# Shaping an antibody interface against a cytochrome c domain protein

The target, a cytochrome c domain-containing protein from a Halobacteriovoraceae bacterium: MKISILLAMLFSASSVIAWDAKKEFTTNCATCHSIGGGDKTGPDLAGVTERREEKWLIKFIQYAPGMIDGDPEDEEYKTPDPLAVKIYKKYEPIKMTEQMLEPEQIKKLLAYIKEQSKGKTAKGKILEVK

The starting antibody Fv: VH: DVQLQESGPSLVKPSQTLSLTCSVTGDSIINDNWSWIRKFPGNRLEYMGYVLHDGNANYNPSLKSRISITRDTSKNQYYLDLNSVTTEDTATYYCANKRGRYWGQGTLVTVSA VL: DIVLTQSPATLSVTPGNSVSLSCRASQSVLTSLHWYQQKSHESPRLLIKFASTRESGIPSRFSGSGSGTDFTLSINSVETEDFGMYFCQQNFGNLITFGGGTKLEIK

This is the structural model for those sequences.
């Protein structure tokens, strides 16, 4: 009879730092944006996930200057986006800066904004392009 | 073309405040976020903190009781103040934009009695 | 803090050969891992952002791969101007951190 010794290696997981959308927003976004509190240096974000396409929002948050000015060195951002330009014109000279966030982080940030928007309406003009 | 240049003392005595200036040309500092990074002897890099394009700053927790990053948009400059320095603060100090595309040339600051 | 461990510490190579540099994170950083080059007496230079995207103006012989905890910078056909230090950086956690670096030197 062969007794197989199954050694179960129980490794205690080290402390894991989970990326936190609330902390990201509070640290890097809330200085310029409110969610339902009205415009600051940037627009009120309440309901933004319902009025803008997710793909557009990811692109804008990642590299807003590229969507506003165009970037001839970056094919995805080569041509200015009309809505981004119109939004910038309202809040100039303050331009939203490039965010070093990968798309999954941005999706979690948008989910946070959506949750915080519940029961709130942006206070200020919602800009559109025709 | 955006260019950054550090300036300030190369020698600071222990317990004093290290004060550096980053001068930015080629764009307005209101169009980006700006950071300070230092490189210790032995090639270890440390991210010290940043100031957002609206003037709000965020700091490395290990430094937060001693560090201040501020700016003057009329001079197109931003600043590092590091209080109560010790010899362990001897490093080459770099200014850079937060995403890391533009860097200054770096300035060596020695903290010595 | 998220610790980035780079290996090897020093890599000796003859120009024309290809190399791979490793960066391992102490926890997942998704793709929030960036690579910098620093030549002697120069400032750091961003090479690769988001693990695999070359920064504008970076030669195509540089490439990056990986996600989560294991990342690789590859240099195909090393040129003499490529010698120097290479650092990885993460900005996933609350504190932005750098790896300890890999020195690429002539064999």
């Amino acid at each position: 009879m062969k007794i197989s010794i199954l050694l179960a290696m129980l490794f205690s997981a080290s402390s894991v730092i989970a990326w936190d959308a609330k902390k990201e927003f509070t640290t890097n976004c809330a200085t310029c944006h409110s969610i339902g509190g009205g415009d600051k240096t940037g627009p009120d974000l309440a309901g933004v996930t319902e009025r803008r396409e997710e793909k557009w929002l990811i692109k804008f948050i990642q590299y807003a200057p590229g969507m506003i000015d165009g970037d001839p060195e970056d094919e995805e951002y080569k041509t200015p986006d009309p809505l981004a330009v119109k939004i910038y014109k309202k809040y100039e000279p303050i331009k939203m800066t490039e965010q070093m966030l990968e798309p999954e982080q941005i999706k979690k940030l948008l989910a946070y904004i959506k949750e915080q928007s519940k029961g709130k309406t942006a206070k200020g003009k919602i800009l559109e392009v025709k | 073309d955006v260019q950054l240049q550090e300036s300030g003392p190369s020698l600071v005595k222990p317990s004093q405040t290290l004060s550096l200036t980053c001068s930015v040309t080629g764009d307005s500092i209101i169009n980006d976020n700006w950071s300070w990074i230092r490189k210790f002897p032995g090639n270890r890099l440390e991210y010290m903190g940043y100031v957002l394009h609206d003037g709000n700053a965020n700091y490395n927790p290990s430094l937060k009781s001693r560090i201040s990053i501020t700016r003057d948009t009329s001079k197109n400059q931003y600043y590092l103040d590091l209080n109560s320095v010790t010899t362990e603060d001897t490093a080459t100090y770099y200014c850079a934009n937060k995403r890391g595309r533009y860097w200054g040339q770096g300035t060596l600051v020695t903290v010595s009695a | 803090d998220i610790v980035l461990t780079q290996s090897p510490a020093t890599l000796s190579v003859t120009p024309g050969n290809s190399v791979s540099l490793s960066c391992r994170a102490s926890q997942s950083v998704l793709t929030s891992l960036h690579w910098y080059q620093q030549k002697s007496h120069e400032s750091p230079r961003l090479l690769i952002k988001f693990a695999s995207t070359r920064e504008s103006g970076i030669p195509s012989r540089f490439s990056g791969s990986g996600s989560g905890t294991d990342f690789t910078l590859s240099i195909n056909s090393v040129e003499t101007e490529d010698f120097g230090m290479y650092f990885c950086q993460q900005n996933f956690g609350n504190l932005i951190t750098f790896g300890g670096g890999t020195k690429l030197e002539i064999k």

Antibody residues carry the prefix HC (heavy chain) or LC (light chain) and are numbered sequentially along each chain. Unprefixed residues belong to the target.

The site was made mostly of loops. The HC met N28, T31, E73 and the stretch from T97 to M100, while the LC covered M100 to E102, the helical Q105 and a patch around W19. Each round was compared with the best design so far, called the reference. All structures and outcomes were computed, and none was confirmed by experiment.

## The N28 patch and the LC packing contacts

Round 1 tested HC L52F, and predicted affinity fell relative to the reference. In CDR-H2, the leucine had only grazed T27, N28 and T31, whereas phenylalanine rested against N28. The added contact did not explain the loss, although a rigid ring may have fitted poorly among these small polar residues.

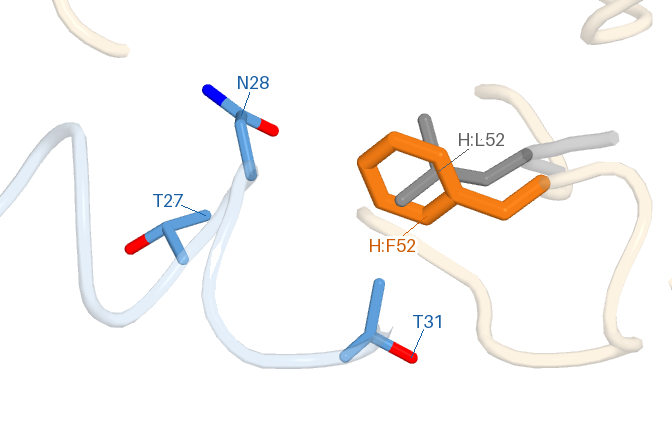
HC L52F, with the old side chain in gray, the new one in orange and target residues T27, N28 and T31 in blue. Here and below, any dashes link polar atoms that lie close in one sampled model; some don't hold up in repeat predictions, and the text doesn't count them.

In round 2, the modelled effect of LC F92R was a large reduction in binding. The CDR-L3 phenylalanine had lain against W19, and the arginine variant could not be placed reliably on the target. A flexible, charged side chain was probably a poor substitute in this pairing of aromatic rings.

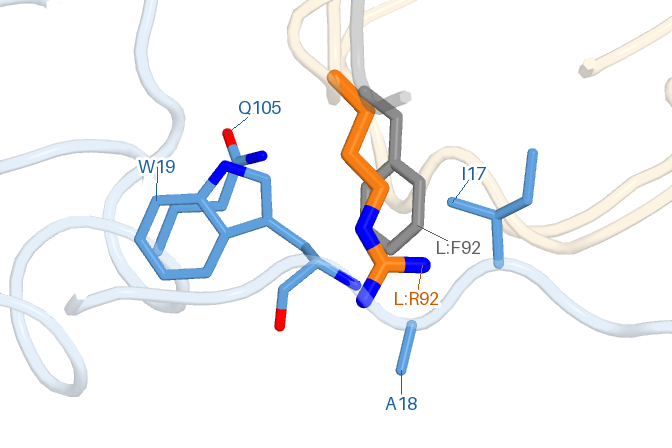
LC F92R laid onto the earlier design's pose, beside target I17, A18, W19 and Q105.

Swapping in LC L30V in round 3 was predicted to leave a weaker binder. This CDR-L1 leucine had leaned on E102. The variant's binding geometry was uncertain, but valine, being shorter and branched nearer the backbone, may have failed to reach the glutamate's nonpolar stem.

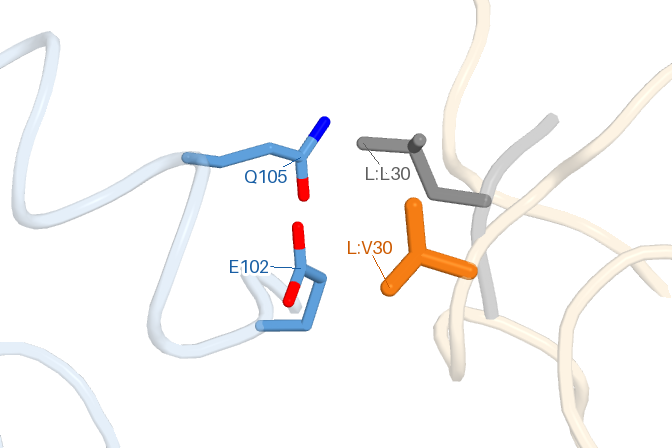
LC L30V near target E102 and Q105.

## The glutamates and the helix at Q105

Round 4 introduced HC R101Y, whose computed affinity was lower than that of the reference. The CDR-H3 arginine had formed a salt bridge with E73, while tyrosine made a hydrogen bond to E98. Elsewhere, HC L52 gained contact with N28 and LC Q27 lost its packing against I17. The neutral hydrogen bond apparently did not repay the loss of the charge pair.

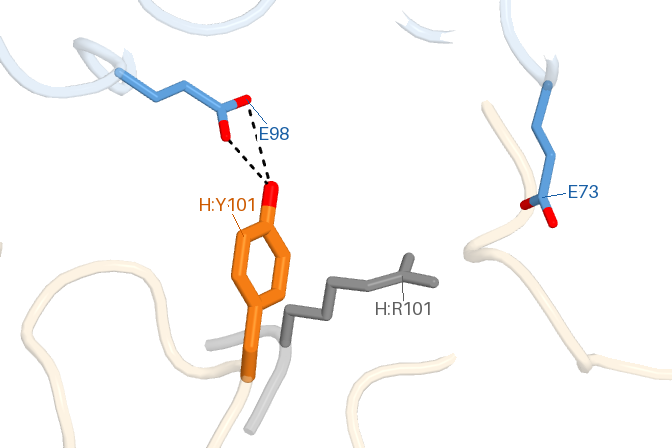
HC R101Y with target E73 and E98.

For LC S32I, in round 5, predicted affinity fell sharply. The CDR-L1 serine had been hydrogen-bonded to Q105, and no dependable arrangement emerged for the variant. Isoleucine removed the hydroxyl and added bulk, either of which could have disturbed this polar contact.

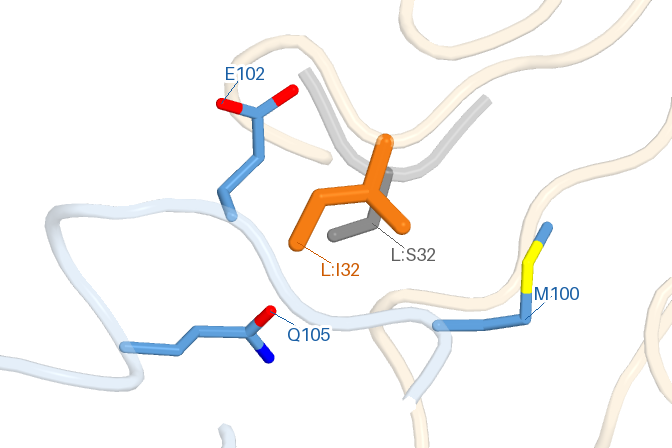
LC S32I beside target M100, E102 and Q105.

In round 6, the effect of HC R99Y on modelled binding was roughly neutral, and the change was not kept. This CDR-H3 arginine had lain against E98 and M100, forming a salt bridge with the former. Tyrosine rested on Q99 and M100 instead. Meanwhile, HC R101 formed a salt bridge with E98 and HC K98 gained a hydrogen bond to N28, so neighbours may have compensated for the missing charge.

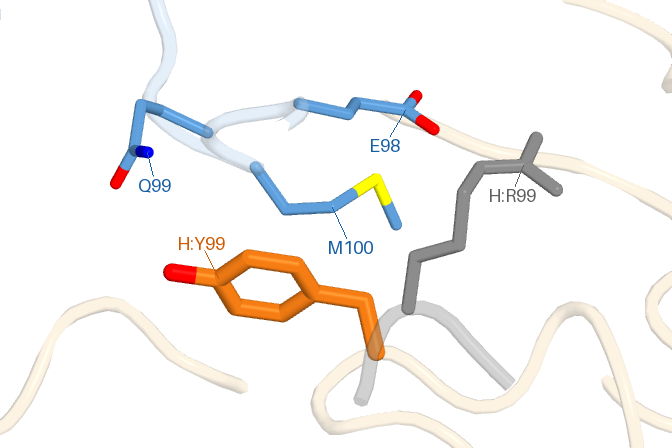
HC R99Y with target E98, Q99 and M100.

Round 7 swapped in LC S56T, giving a binder expected to be about as good as the reference. In CDR-L2, serine had only brushed E73, and threonine made fuller contact. An extra methyl group presumably offered little to a charged partner, and serine stayed.

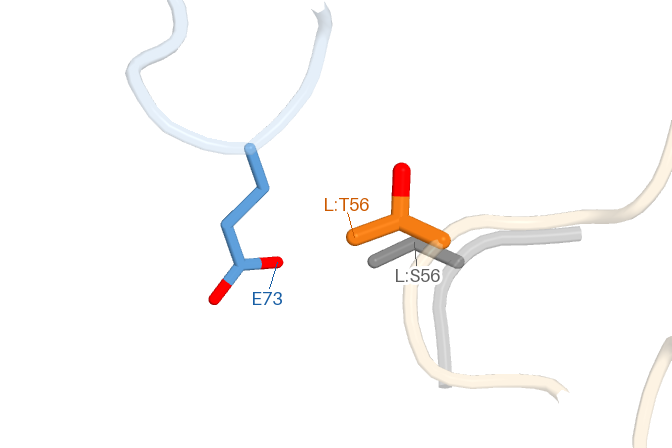
LC S56T next to target E73.

In round 8, the HC R101S variant had a far lower computed affinity than the reference. Its position on the target was uncertain, but serine had neither the length nor the charge to reproduce the salt bridge with E73. Together with the tyrosine result, this suggested that a long, positive side chain suited the position. The starting design remained the reference.

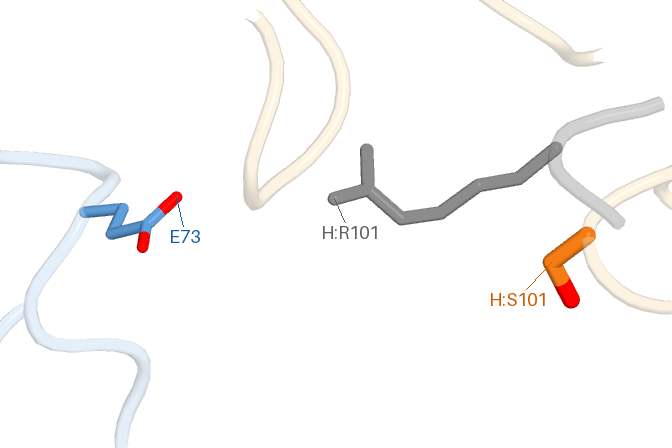
HC R101S next to target E73.

## The T97 to M100 loop and the N28 patch

With HC N33D in round 9, predicted affinity rose, and the variant became the reference. The CDR-H1 asparagine had made a hydrogen bond to T97. Aspartate kept that bond and also packed against the threonine, while LC F92 gained contact with A18. Because the two side chains are similar in shape, the gain plausibly came from the carboxylate being a stronger hydrogen-bond acceptor than the amide.

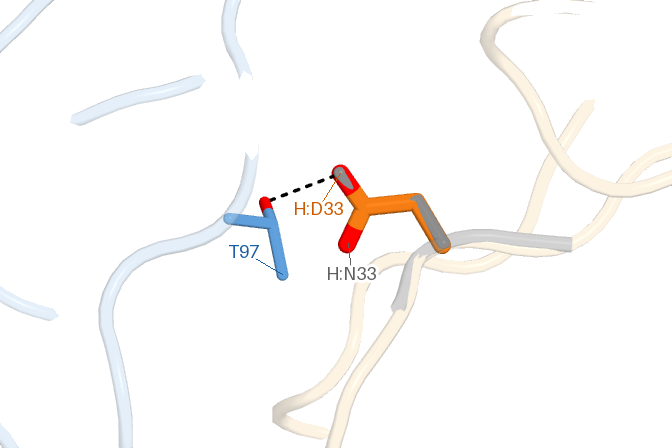
HC N33D beside target T97.

The modelled effect of HC L52Q in round 10 was a reduction in binding. In the new reference, leucine sat against N28. Glutamine instead made a hydrogen bond to that residue's backbone, and HC N58 lost its packing against T27. Since both an aromatic ring and a polar amide had fared worse, the position seemed to prefer a medium-sized aliphatic side chain.

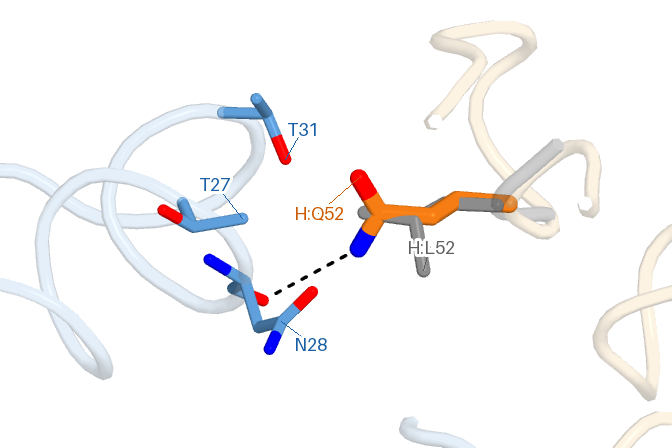
HC L52Q with target T27, N28 and T31.

Introducing LC N91D in round 11 was predicted to give a weaker binder. Both versions of this CDR-L3 residue only skimmed M100, and the variant gained contacts from LC Q27 to V16 and from LC S56 to E73. The contacts therefore did not explain the result. One possibility was that an unpaired negative charge was unwelcome near a loop already carrying E98 and E102.

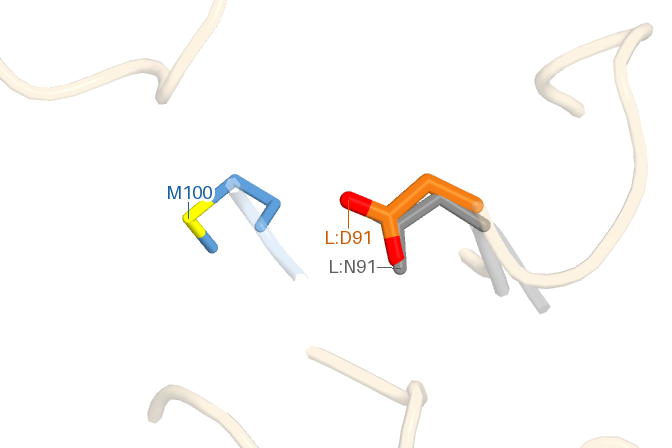
LC N91D near target M100.

Round 12 tested HC H53L, whose computed affinity was higher than that of the reference. The CDR-H2 histidine had rested on T97 alone, whereas leucine reached both T97 and I94, although LC F92 lost its contact with A18. Pairing leucine with isoleucine probably shielded more nonpolar surface from water. The change was carried forward alongside HC N33D.

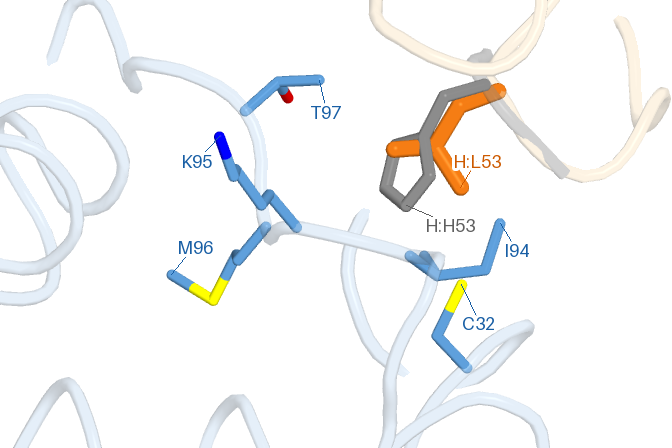
HC H53L among target C32, I94, K95, M96 and T97.

Round 13 made the reversion HC D33N, and predicted affinity fell steeply. Aspartate had been hydrogen-bonded to T97 and packed against it, but asparagine now scarcely reached it. HC L53 shifted from I94 to C32, while HC L52 lost its packing against N28 and HC D54 against C32. A new hydrogen bond from the LC G57 backbone to E73 evidently did not compensate. The aspartate, which was retained, appeared to help hold the neighbouring CDR-H2 in place.

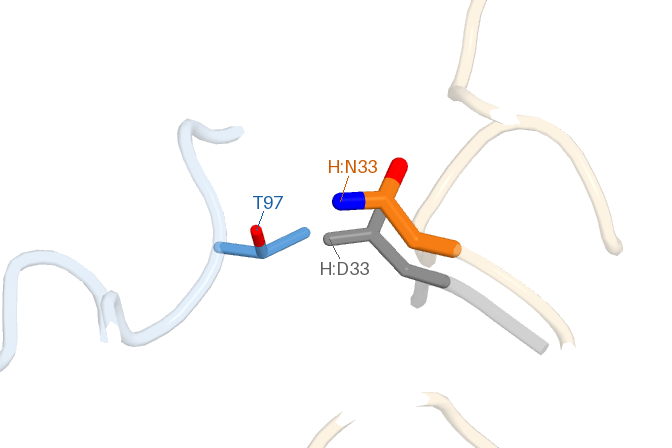
HC D33N beside target T97.

## CDR-L1 at Q105

In round 14, LC S32I was tried on the updated reference, and its modelled effect was a large reduction in binding. Isoleucine lay against E102 and Q105, but the serine's hydrogen bond to Q105 was gone, and LC F92 lost its contact with the same glutamine. Similar outcomes in two backgrounds suggested that added packing could not replace a small polar partner here.

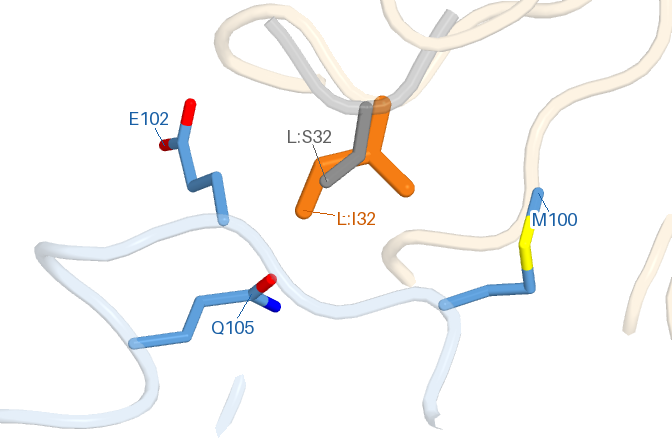
LC S32I with target M100, E102 and Q105.

## The whole interface

The best design was that of round 12, carrying HC N33D and HC H53L. It was predicted to bind far better than the starting antibody, and its interface was modelled with confidence.

Its sequence: VH: DVQLQESGPSLVKPSQTLSLTCSVTGDSIINDDWSWIRKFPGNRLEYMGYVLLDGNANYNPSLKSRISITRDTSKNQYYLDLNSVTTEDTATYYCANKRGRYWGQGTLVTVSA VL: DIVLTQSPATLSVTPGNSVSLSCRASQSVLTSLHWYQQKSHESPRLLIKFASTRESGIPSRFSGSGSGTDFTLSINSVETEDFGMYFCQQNFGNLITFGGGTKLEIK

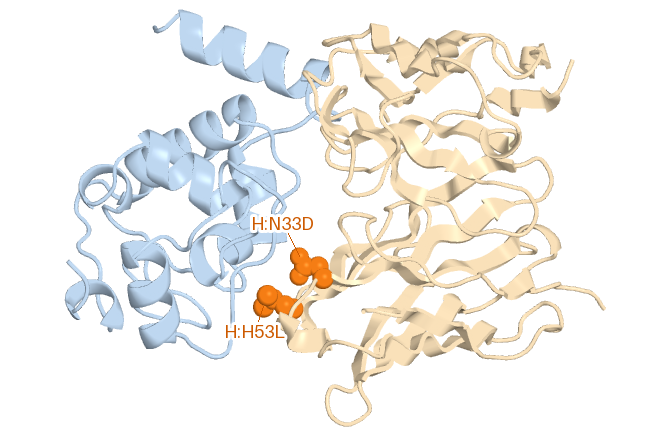
The final complex, with the target in pale blue, the antibody in pale orange and the side chains changed by HC N33D and HC H53L as orange spheres.

On the HC, the predictions favored aspartate at position 33 to bond with T97, leucine at 53 to span I94 and T97, and leucine at 52 against N28. HC position 99 accepted arginine or tyrosine over M100. Arginine was preferred at HC position 101, although its salt bridge was absent from the final model, where LC S56 bonded to E73.

On the LC, they favored phenylalanine at position 92 against W19, leucine at 30 against E102, a small hydrogen-bonding serine at 32 facing Q105, and neutral asparagine at 91. LC position 56 tolerated serine or threonine.

The predictions argued against aspartate at LC 91, arginine at LC 92, a shorter side chain at LC 30, nonpolar bulk at LC 32, and a ring or amide at HC 52. A new contact alone did not ensure a predicted gain: both favored changes kept an existing interaction with T97 and added packing around it.